# A nanobody against the iron-sulfur subunit of menaquinol:cytochrome c oxidoreductase

A protein surface of strands and loops, with charged and nonpolar side chains close together, poses a chemical problem. A binder has to cover the nonpolar groups while giving any charge or backbone amide it buries a substitute for water. Here the surface belonged to the iron-sulfur subunit of an Alicyclobacillaceae menaquinol:cytochrome c oxidoreductase, and the binder was a 124-residue nanobody. All structures and binding effects described here were inferred by computation, and none was measured.

Target sequence: MRDEAVHSHRGREWTRRQFLTYALGGTGAFIGASILAPLVTFSLDPLRRSTGSRFVEVGSIGEFNQDLPKQIHFKVAQADGWIQGEATMTAWVILKGQEVLAMSPRCTHLGCQVNGTVDAAGNPVPSTDGQWWFHCPCHGGRYTKYGINDPTTPPQRPLDVYEVKVDNGKVLLGPIHQRTV

Starting nanobody: QVQLVESGGGLVQAGDSLRLACAASGITFSTYAMGWFRQAPGKEREYIARINGDGDMTYYADSVKGRYTISRDNAKNTAYLQMNSLKPEDTANYYCAASRSLGYTTEEEYYDYWGQGTQVTVSS

Predicted structure:
């Protein structure tokens, strides 16, 4: 009668099944986190905006015109967890009648930055594509100088707009909002 | 004397539609942006929608986007709010307001004239 002793416990306490379960579970958790973390972070990003001043002065109203959008850059204070910093925001500002219109350059298709029609020095010039003054380089979206999308191209809505205040001839920009026309 | 007079409020069932009107007098209507706000019982007044003087730019609060449509008829000095797919949470006193502010704003302090309000009640 043969009685073999198995030395399977020497050096390790795990069964093959326990090891494979932990490896599979660990791999699954890593893959799941790699997909969900960016989605959760993106979805929660609006909630992490500062509660300080919502408006930033970007210039005098006389710096803008009714003919073509002017690109501006401005800094907003941004808290990212416990780290303080500044984010640089971009707007295209045009006057329309008595109204200041400040547009986000973020394409409303998939979030590429649209380009205005500018010369080699970066100065706004009249469109060479009919009424379409903004062009998205990613999928060919185009918008009028007032940010209204071409319905024959992928974007489904106009460029988003900044909230605007005008105090003592100074233009201040606030949060971004969607519009439908 | 500037007056804004809301009309069209009432009691409706959830899922119904209702159209509010705001008749303006004493202003050059086309030079004013028009806005709608609402105040539910026990809550602060909230911004709903804005339309510019020419009527070619419209803006909506996220809570009503896709269900409400703001419009205006400058020949009749009247702004409108079409409310579709009404919910019990839309129950509020609805106010129209007129603004000479240069640019989009949700802030009540930039609206110069206000109506008296019209009650909308949505039953479940």

Numbering runs sequentially along each chain and follows no antibody scheme. Each round mutated the incumbent, the best design so far, and only a higher-ranking variant replaced it. The starting design could not be placed reliably on the target.

## The CDR2 and CDR3 loops

Round 1 introduced T58F in CDR2, and the ranking was essentially unchanged. Neither the small polar threonine nor the aromatic ring gave a dependable complex, so there were no contacts to compare.

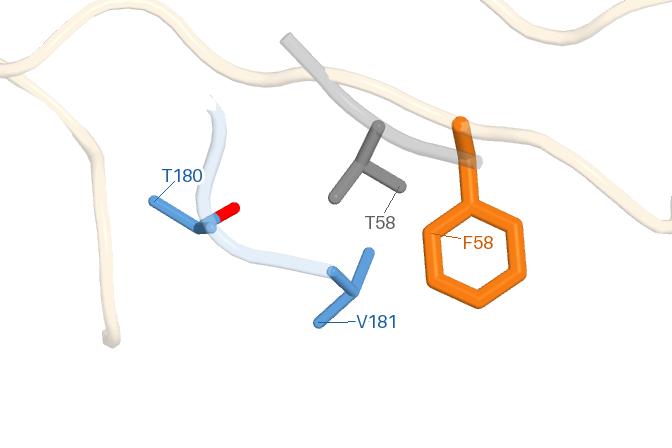
T58F near target T180 and V181, with the old side chain in gray, the new one in orange and target residues in blue. These views use one predicted model apiece and draw its polar contacts as dashes; the text goes by what most predictions agree on, which may be fewer bonds.

R100H, in CDR3, also ranked level with the incumbent in round 2. A long cation gave way to a shorter, mostly neutral ring, and the nanobody's position remained uncertain.

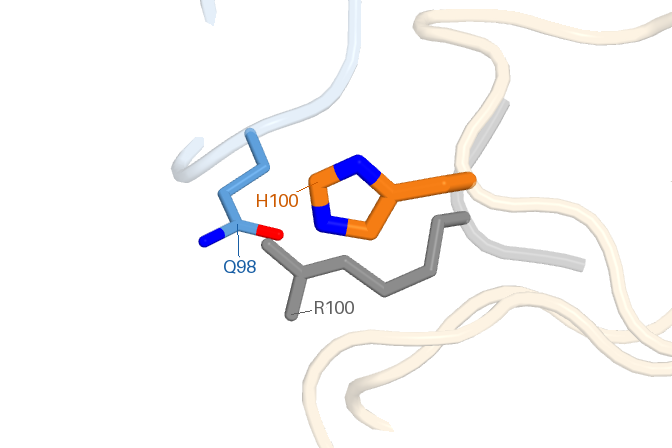
R100H beside target Q98.

In round 3, G53S/G103V ranked lower. Replacing a glycine in each loop added bulk and restricted the backbone, but without a settled complex, neither mutation could be blamed individually.

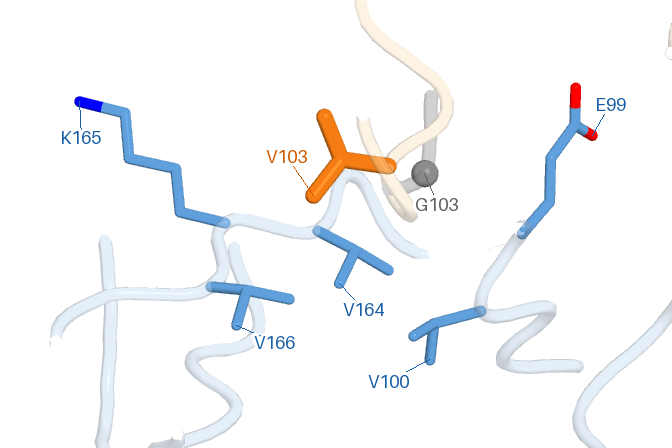
G103V with target E99, V100, V164, K165 and V166.

Round 4 tested Y59T in CDR2, for a predicted gain, and this variant became the incumbent. The nanobody now had a defined position, with T59 just grazing target R179. So light a contact hardly explained the gain, though removing the bulky tyrosine may have let the loop settle.

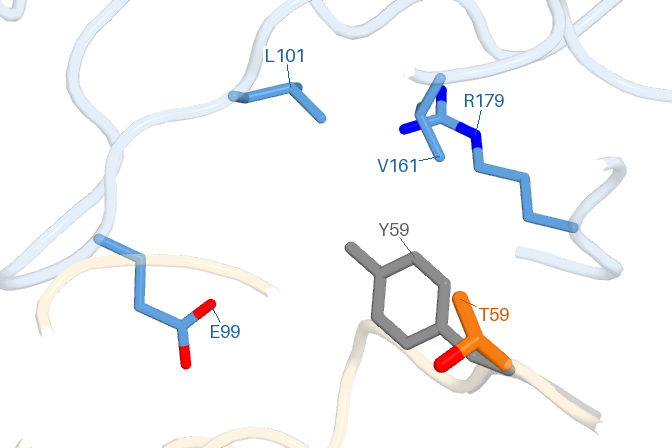
Y59T with target E99, L101, V161 and R179.

## CDR3 along the target strands

L102I/Y104L ranked far worse in round 5. In the incumbent, L102 had rested against target V166 and formed a backbone hydrogen bond with target V100. Y104 had lain against target E163 and H177, its backbone bonded to target V164. The variant had no reliable placement, perhaps because isoleucine branches closer to the backbone, or because leucine could not replace a flat ring.

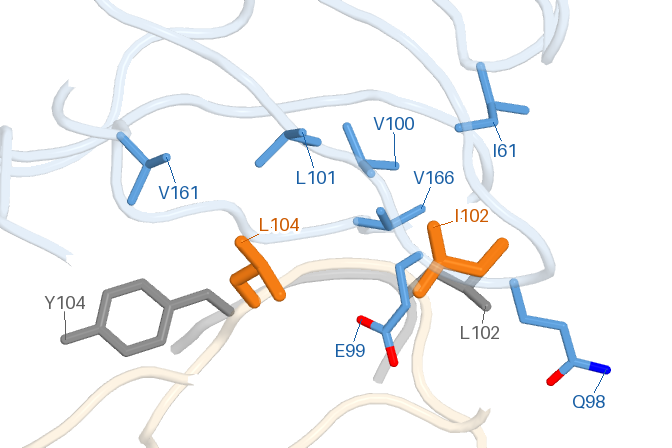
L102I/Y104L among target I61, Q98, E99, V100, L101, V161 and V166.

Round 6 made L102P alone, and the result was a predicted loss. The leucine's contacts with target V100 and V166 gave way to an uncertain complex. Proline is shorter and constrains the backbone, which may not have suited the loop as it then stood.

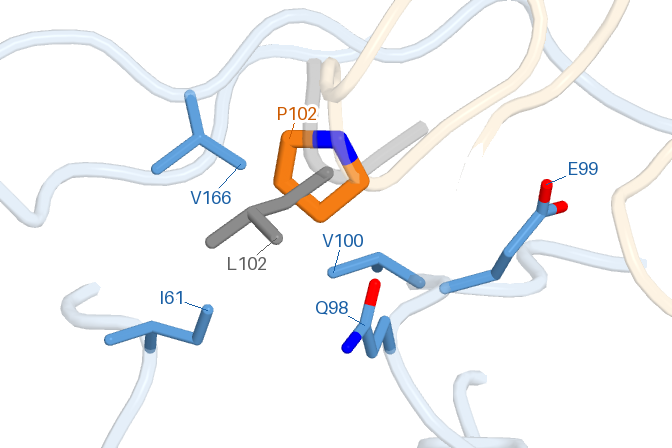
L102P with target I61, Q98, E99, V100 and V166.

With G53H in CDR2, round 7 produced a design expected to be a much weaker binder. G53 had only brushed target E99, and the histidine variant could not be positioned with confidence. There was probably too little room for a ring.

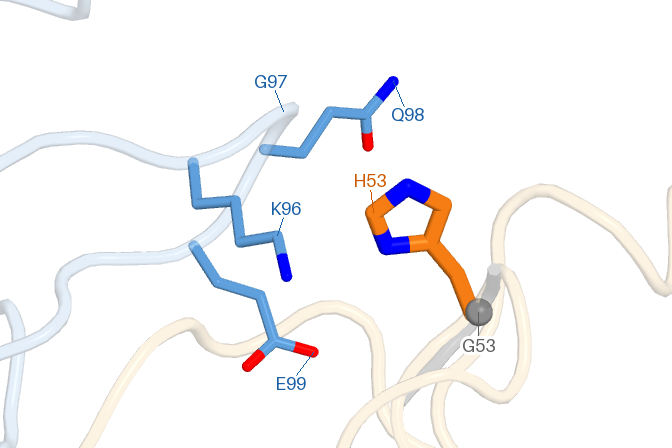
G53H, laid onto the earlier design's pose, near target K96, G97, Q98 and E99.

Round 8 combined T58F/L102P/Y110H and ranked far lower. T58 had hydrogen-bonded to target T180, L102 had met target V100 and V166, and Y110 had leaned on target K165. No dependable complex remained. L102P had already been unfavorable in this incumbent, and the shares of the other two mutations were unknown.

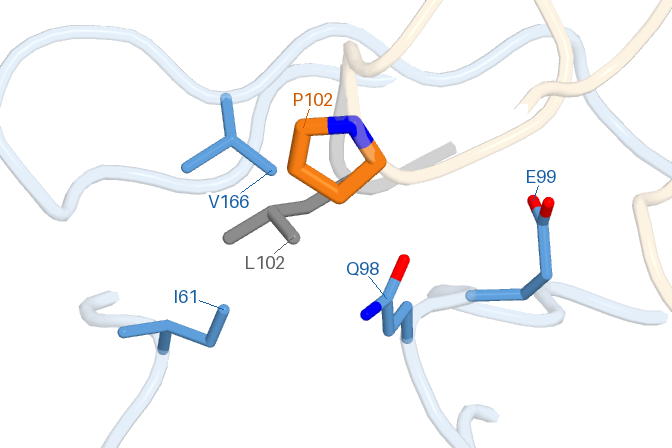
L102P with target I61, Q98, E99 and V166.

L102S, in round 9, was predicted to bind worse, and the placement again became uncertain. Serine could in principle keep the backbone bond to target V100, but its small polar side chain was presumably a poor cover for target V166.

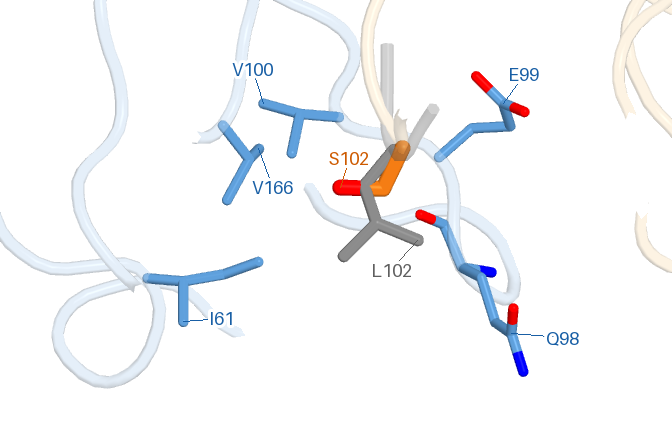
L102S with target I61, Q98, E99, V100 and V166.

Round 10 brought S99N/L102P/Y104W, a large predicted gain, and all three mutations were carried forward. Binder position 99 made no lasting contact before or after. P102 kept the leucine's contact with target V166 and its backbone bond to target V100, for which proline can supply a carbonyl.

W104 retained the tyrosine's contacts with target E163, H177 and V164, extended over target V161 and Y162, and hydrogen-bonded to the Y162 backbone. Tryptophan offers both a broader face and a ring NH donor. Elsewhere, binder N52 gained packing and a hydrogen bond with target E99, and binder T105 settled against target E163. This round could not apportion the credit, but it showed that a proline unfavorable alone could be accommodated once its neighbors changed.

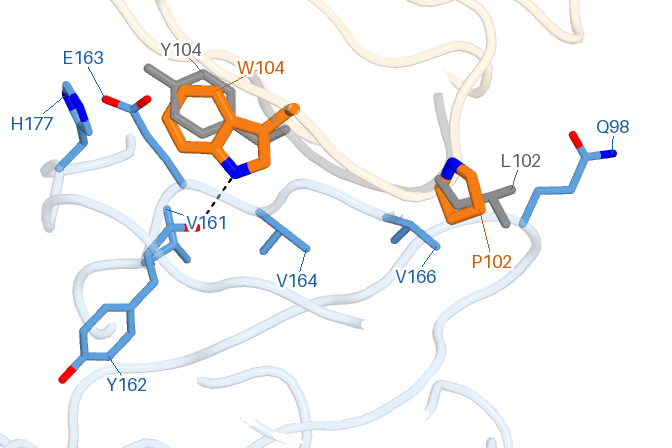
Y104W and L102P with target Q98, V161, Y162, E163, V164, V166 and H177.

## Position 104 and the charged rim

D56W/M57V/W104R ranked much worse in round 11. D56 had formed a salt bridge with target K96, M57 had lain along target R179, and W104 had covered the strand around target Y162. The mutations removed a negative charge, shortened a flexible nonpolar chain and swapped the indole for a cation. Any of these could have cost the variant its defined position.

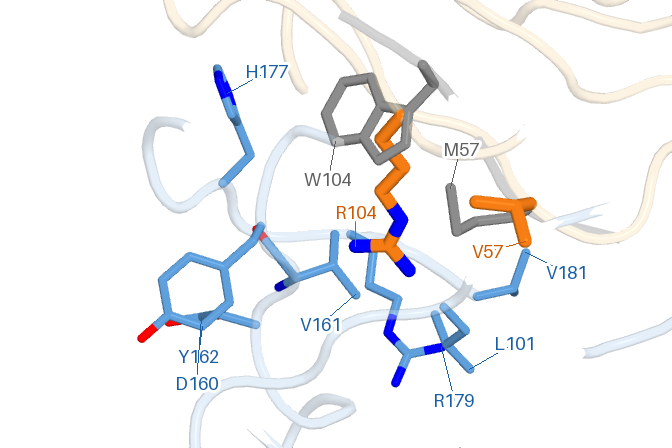
W104R and M57V, laid onto the earlier design's pose, with target L101, D160, V161, Y162, H177, R179 and V181.

Round 12 tried G103P/W104F/E107Q, with a large predicted loss and no trustworthy complex. G103 had lightly touched target V164 and V166, and proline would have stiffened that stretch of loop. Phenylalanine lacked the donor that W104 offered the target Y162 backbone. Glutamine could not reproduce the salt bridges from E107 to target R54 and K165. The three effects were not separable.

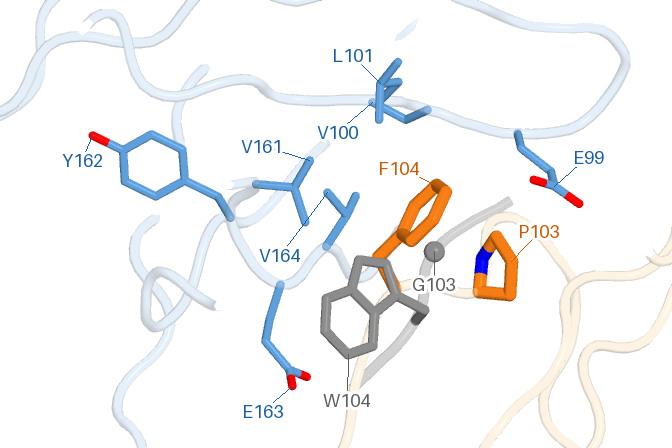
W104F and G103P with target E99, V100, L101, V161, Y162, E163 and V164.

## CDR2 at the target's C-terminal tail

In round 13, G53S/T58F ranked higher and became the incumbent. S53 skimmed target E99 as glycine had, apparently fitting where histidine had not. F58 kept the backbone hydrogen bond to target T180, gave up the threonine's additional bond to it, and gained nonpolar contact with target V181. Binder Y60 lost its contact with target T180.

Covering the valine was a plausible source of the gain, though the two mutations were not separated here. T58F had made no difference in round 1, perhaps because the ring could help only in a loop already held against the target.

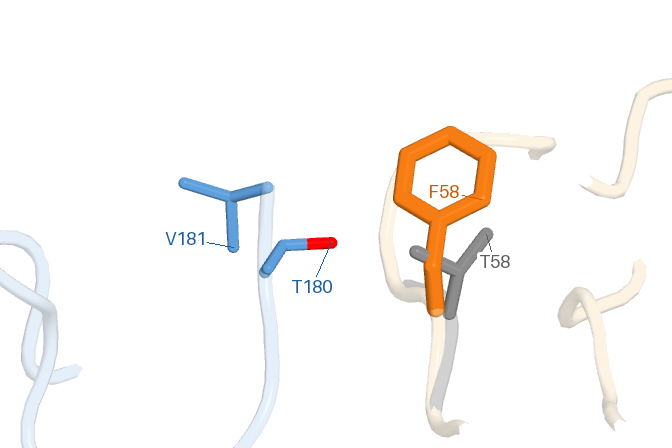
T58F beside target T180 and V181.

F58Y/Y110V, in round 14, was expected to be a weaker binder. Y58 preserved the phenylalanine's contacts and added packing against target T180. V110, however, made no steady contact, whereas Y110 had rested on target K165 and hydrogen-bonded to the target V166 backbone. A new salt bridge from binder E109 to target K165 did not compensate. The contacts pointed to Y110V as the likelier cause.

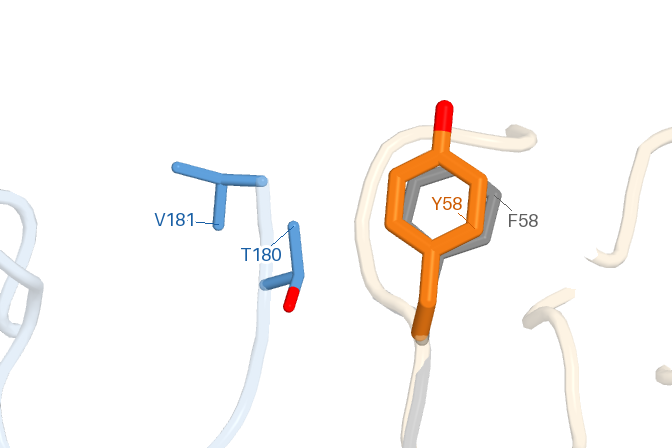
F58Y beside target T180 and V181.

## CDR3 beside target E163

Round 15 made the single reversion W104Y, which ranked far lower. Tyrosine still met target E163 and H177 and kept the backbone bond to target V164, but it lost the packing against target V161 and Y162 and the bond to the Y162 backbone.

The effect spread along the loop. Binder T105 lost its packing against target E163, and binder Y110 lost its bond to target V166. Binder E107 no longer lay against target R54 and came close to the like charge of target E163. This round isolated the value of tryptophan, which seemed both to cover the strand and to hold its neighbors in place.

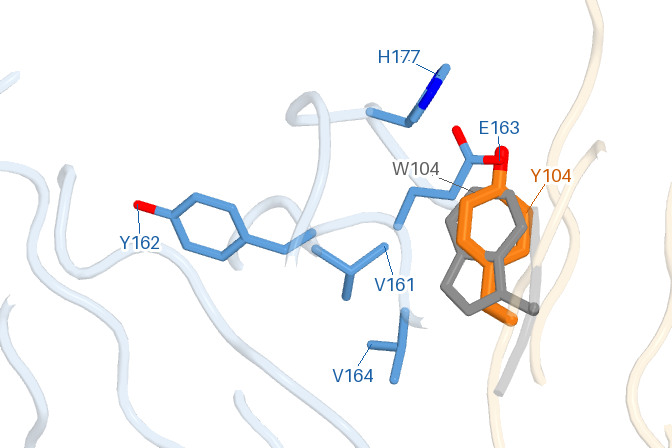
W104Y with target V161, Y162, E163, V164 and H177.

In round 16, T59N/T105S was predicted to bind much worse. T59 had by then come to rest against target R179, while T105 both touched and hydrogen-bonded to target E163. The variant had no reliable placement. Both replacements stayed polar but lacked threonine's branching methyl group, so shape may have mattered at one or both positions.

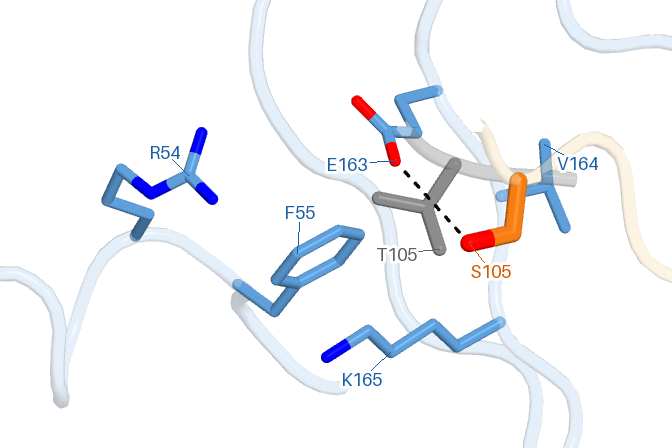
T105S with target R54, F55, E163, V164 and K165.

## What the site asks of a binder

The best design was that of round 13, carrying G53S/T58F/Y59T/S99N/L102P/Y104W. It ranked far above the start, and its interface was predicted with confidence.

Final nanobody: QVQLVESGGGLVQAGDSLRLACAASGITFSTYAMGWFRQAPGKEREYIARINSDGDMFTYADSVKGRYTISRDNAKNTAYLQMNSLKPEDTANYYCAANRSPGWTTEEEYYDYWGQGTQVTVSS

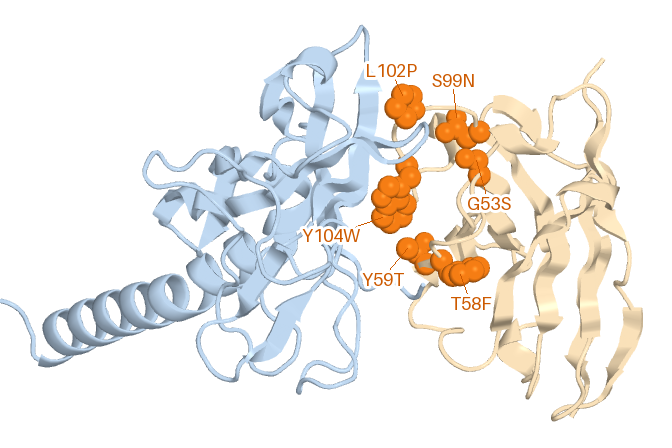
The final complex, with the target in pale blue, the binder in pale orange and the side chains that differ from the start as orange spheres.

In CDR3, the predictions most clearly favored tryptophan at 104, spanning target V161 to V164 and H177 and bonding to the strand's backbone. Position 102 suited a nonpolar residue, with proline against target I61 and V166 favored only in the company of N99 and W104. The modelled interface also used the hydroxyl-bearing T105 and T106 at target E163, the acidic E107 between target R54 and K165, and the aromatic Y110 at target K165 and V166.

In CDR2, the favored arrangement had a small residue at 53, M57 and T59 against target R179, and an aromatic ring at 58 over target V181. Binder R50 and D56 supplied opposite charges to target E99 and K96, respectively.

Single mutations argued against histidine at 53, serine at 102 and tyrosine at 104. With less certainty, since these changes came in combinations, the predictions also disfavored replacing G103, shortening Y110, removing the charges at 56 and 107, or giving up the threonines at 59 and 105.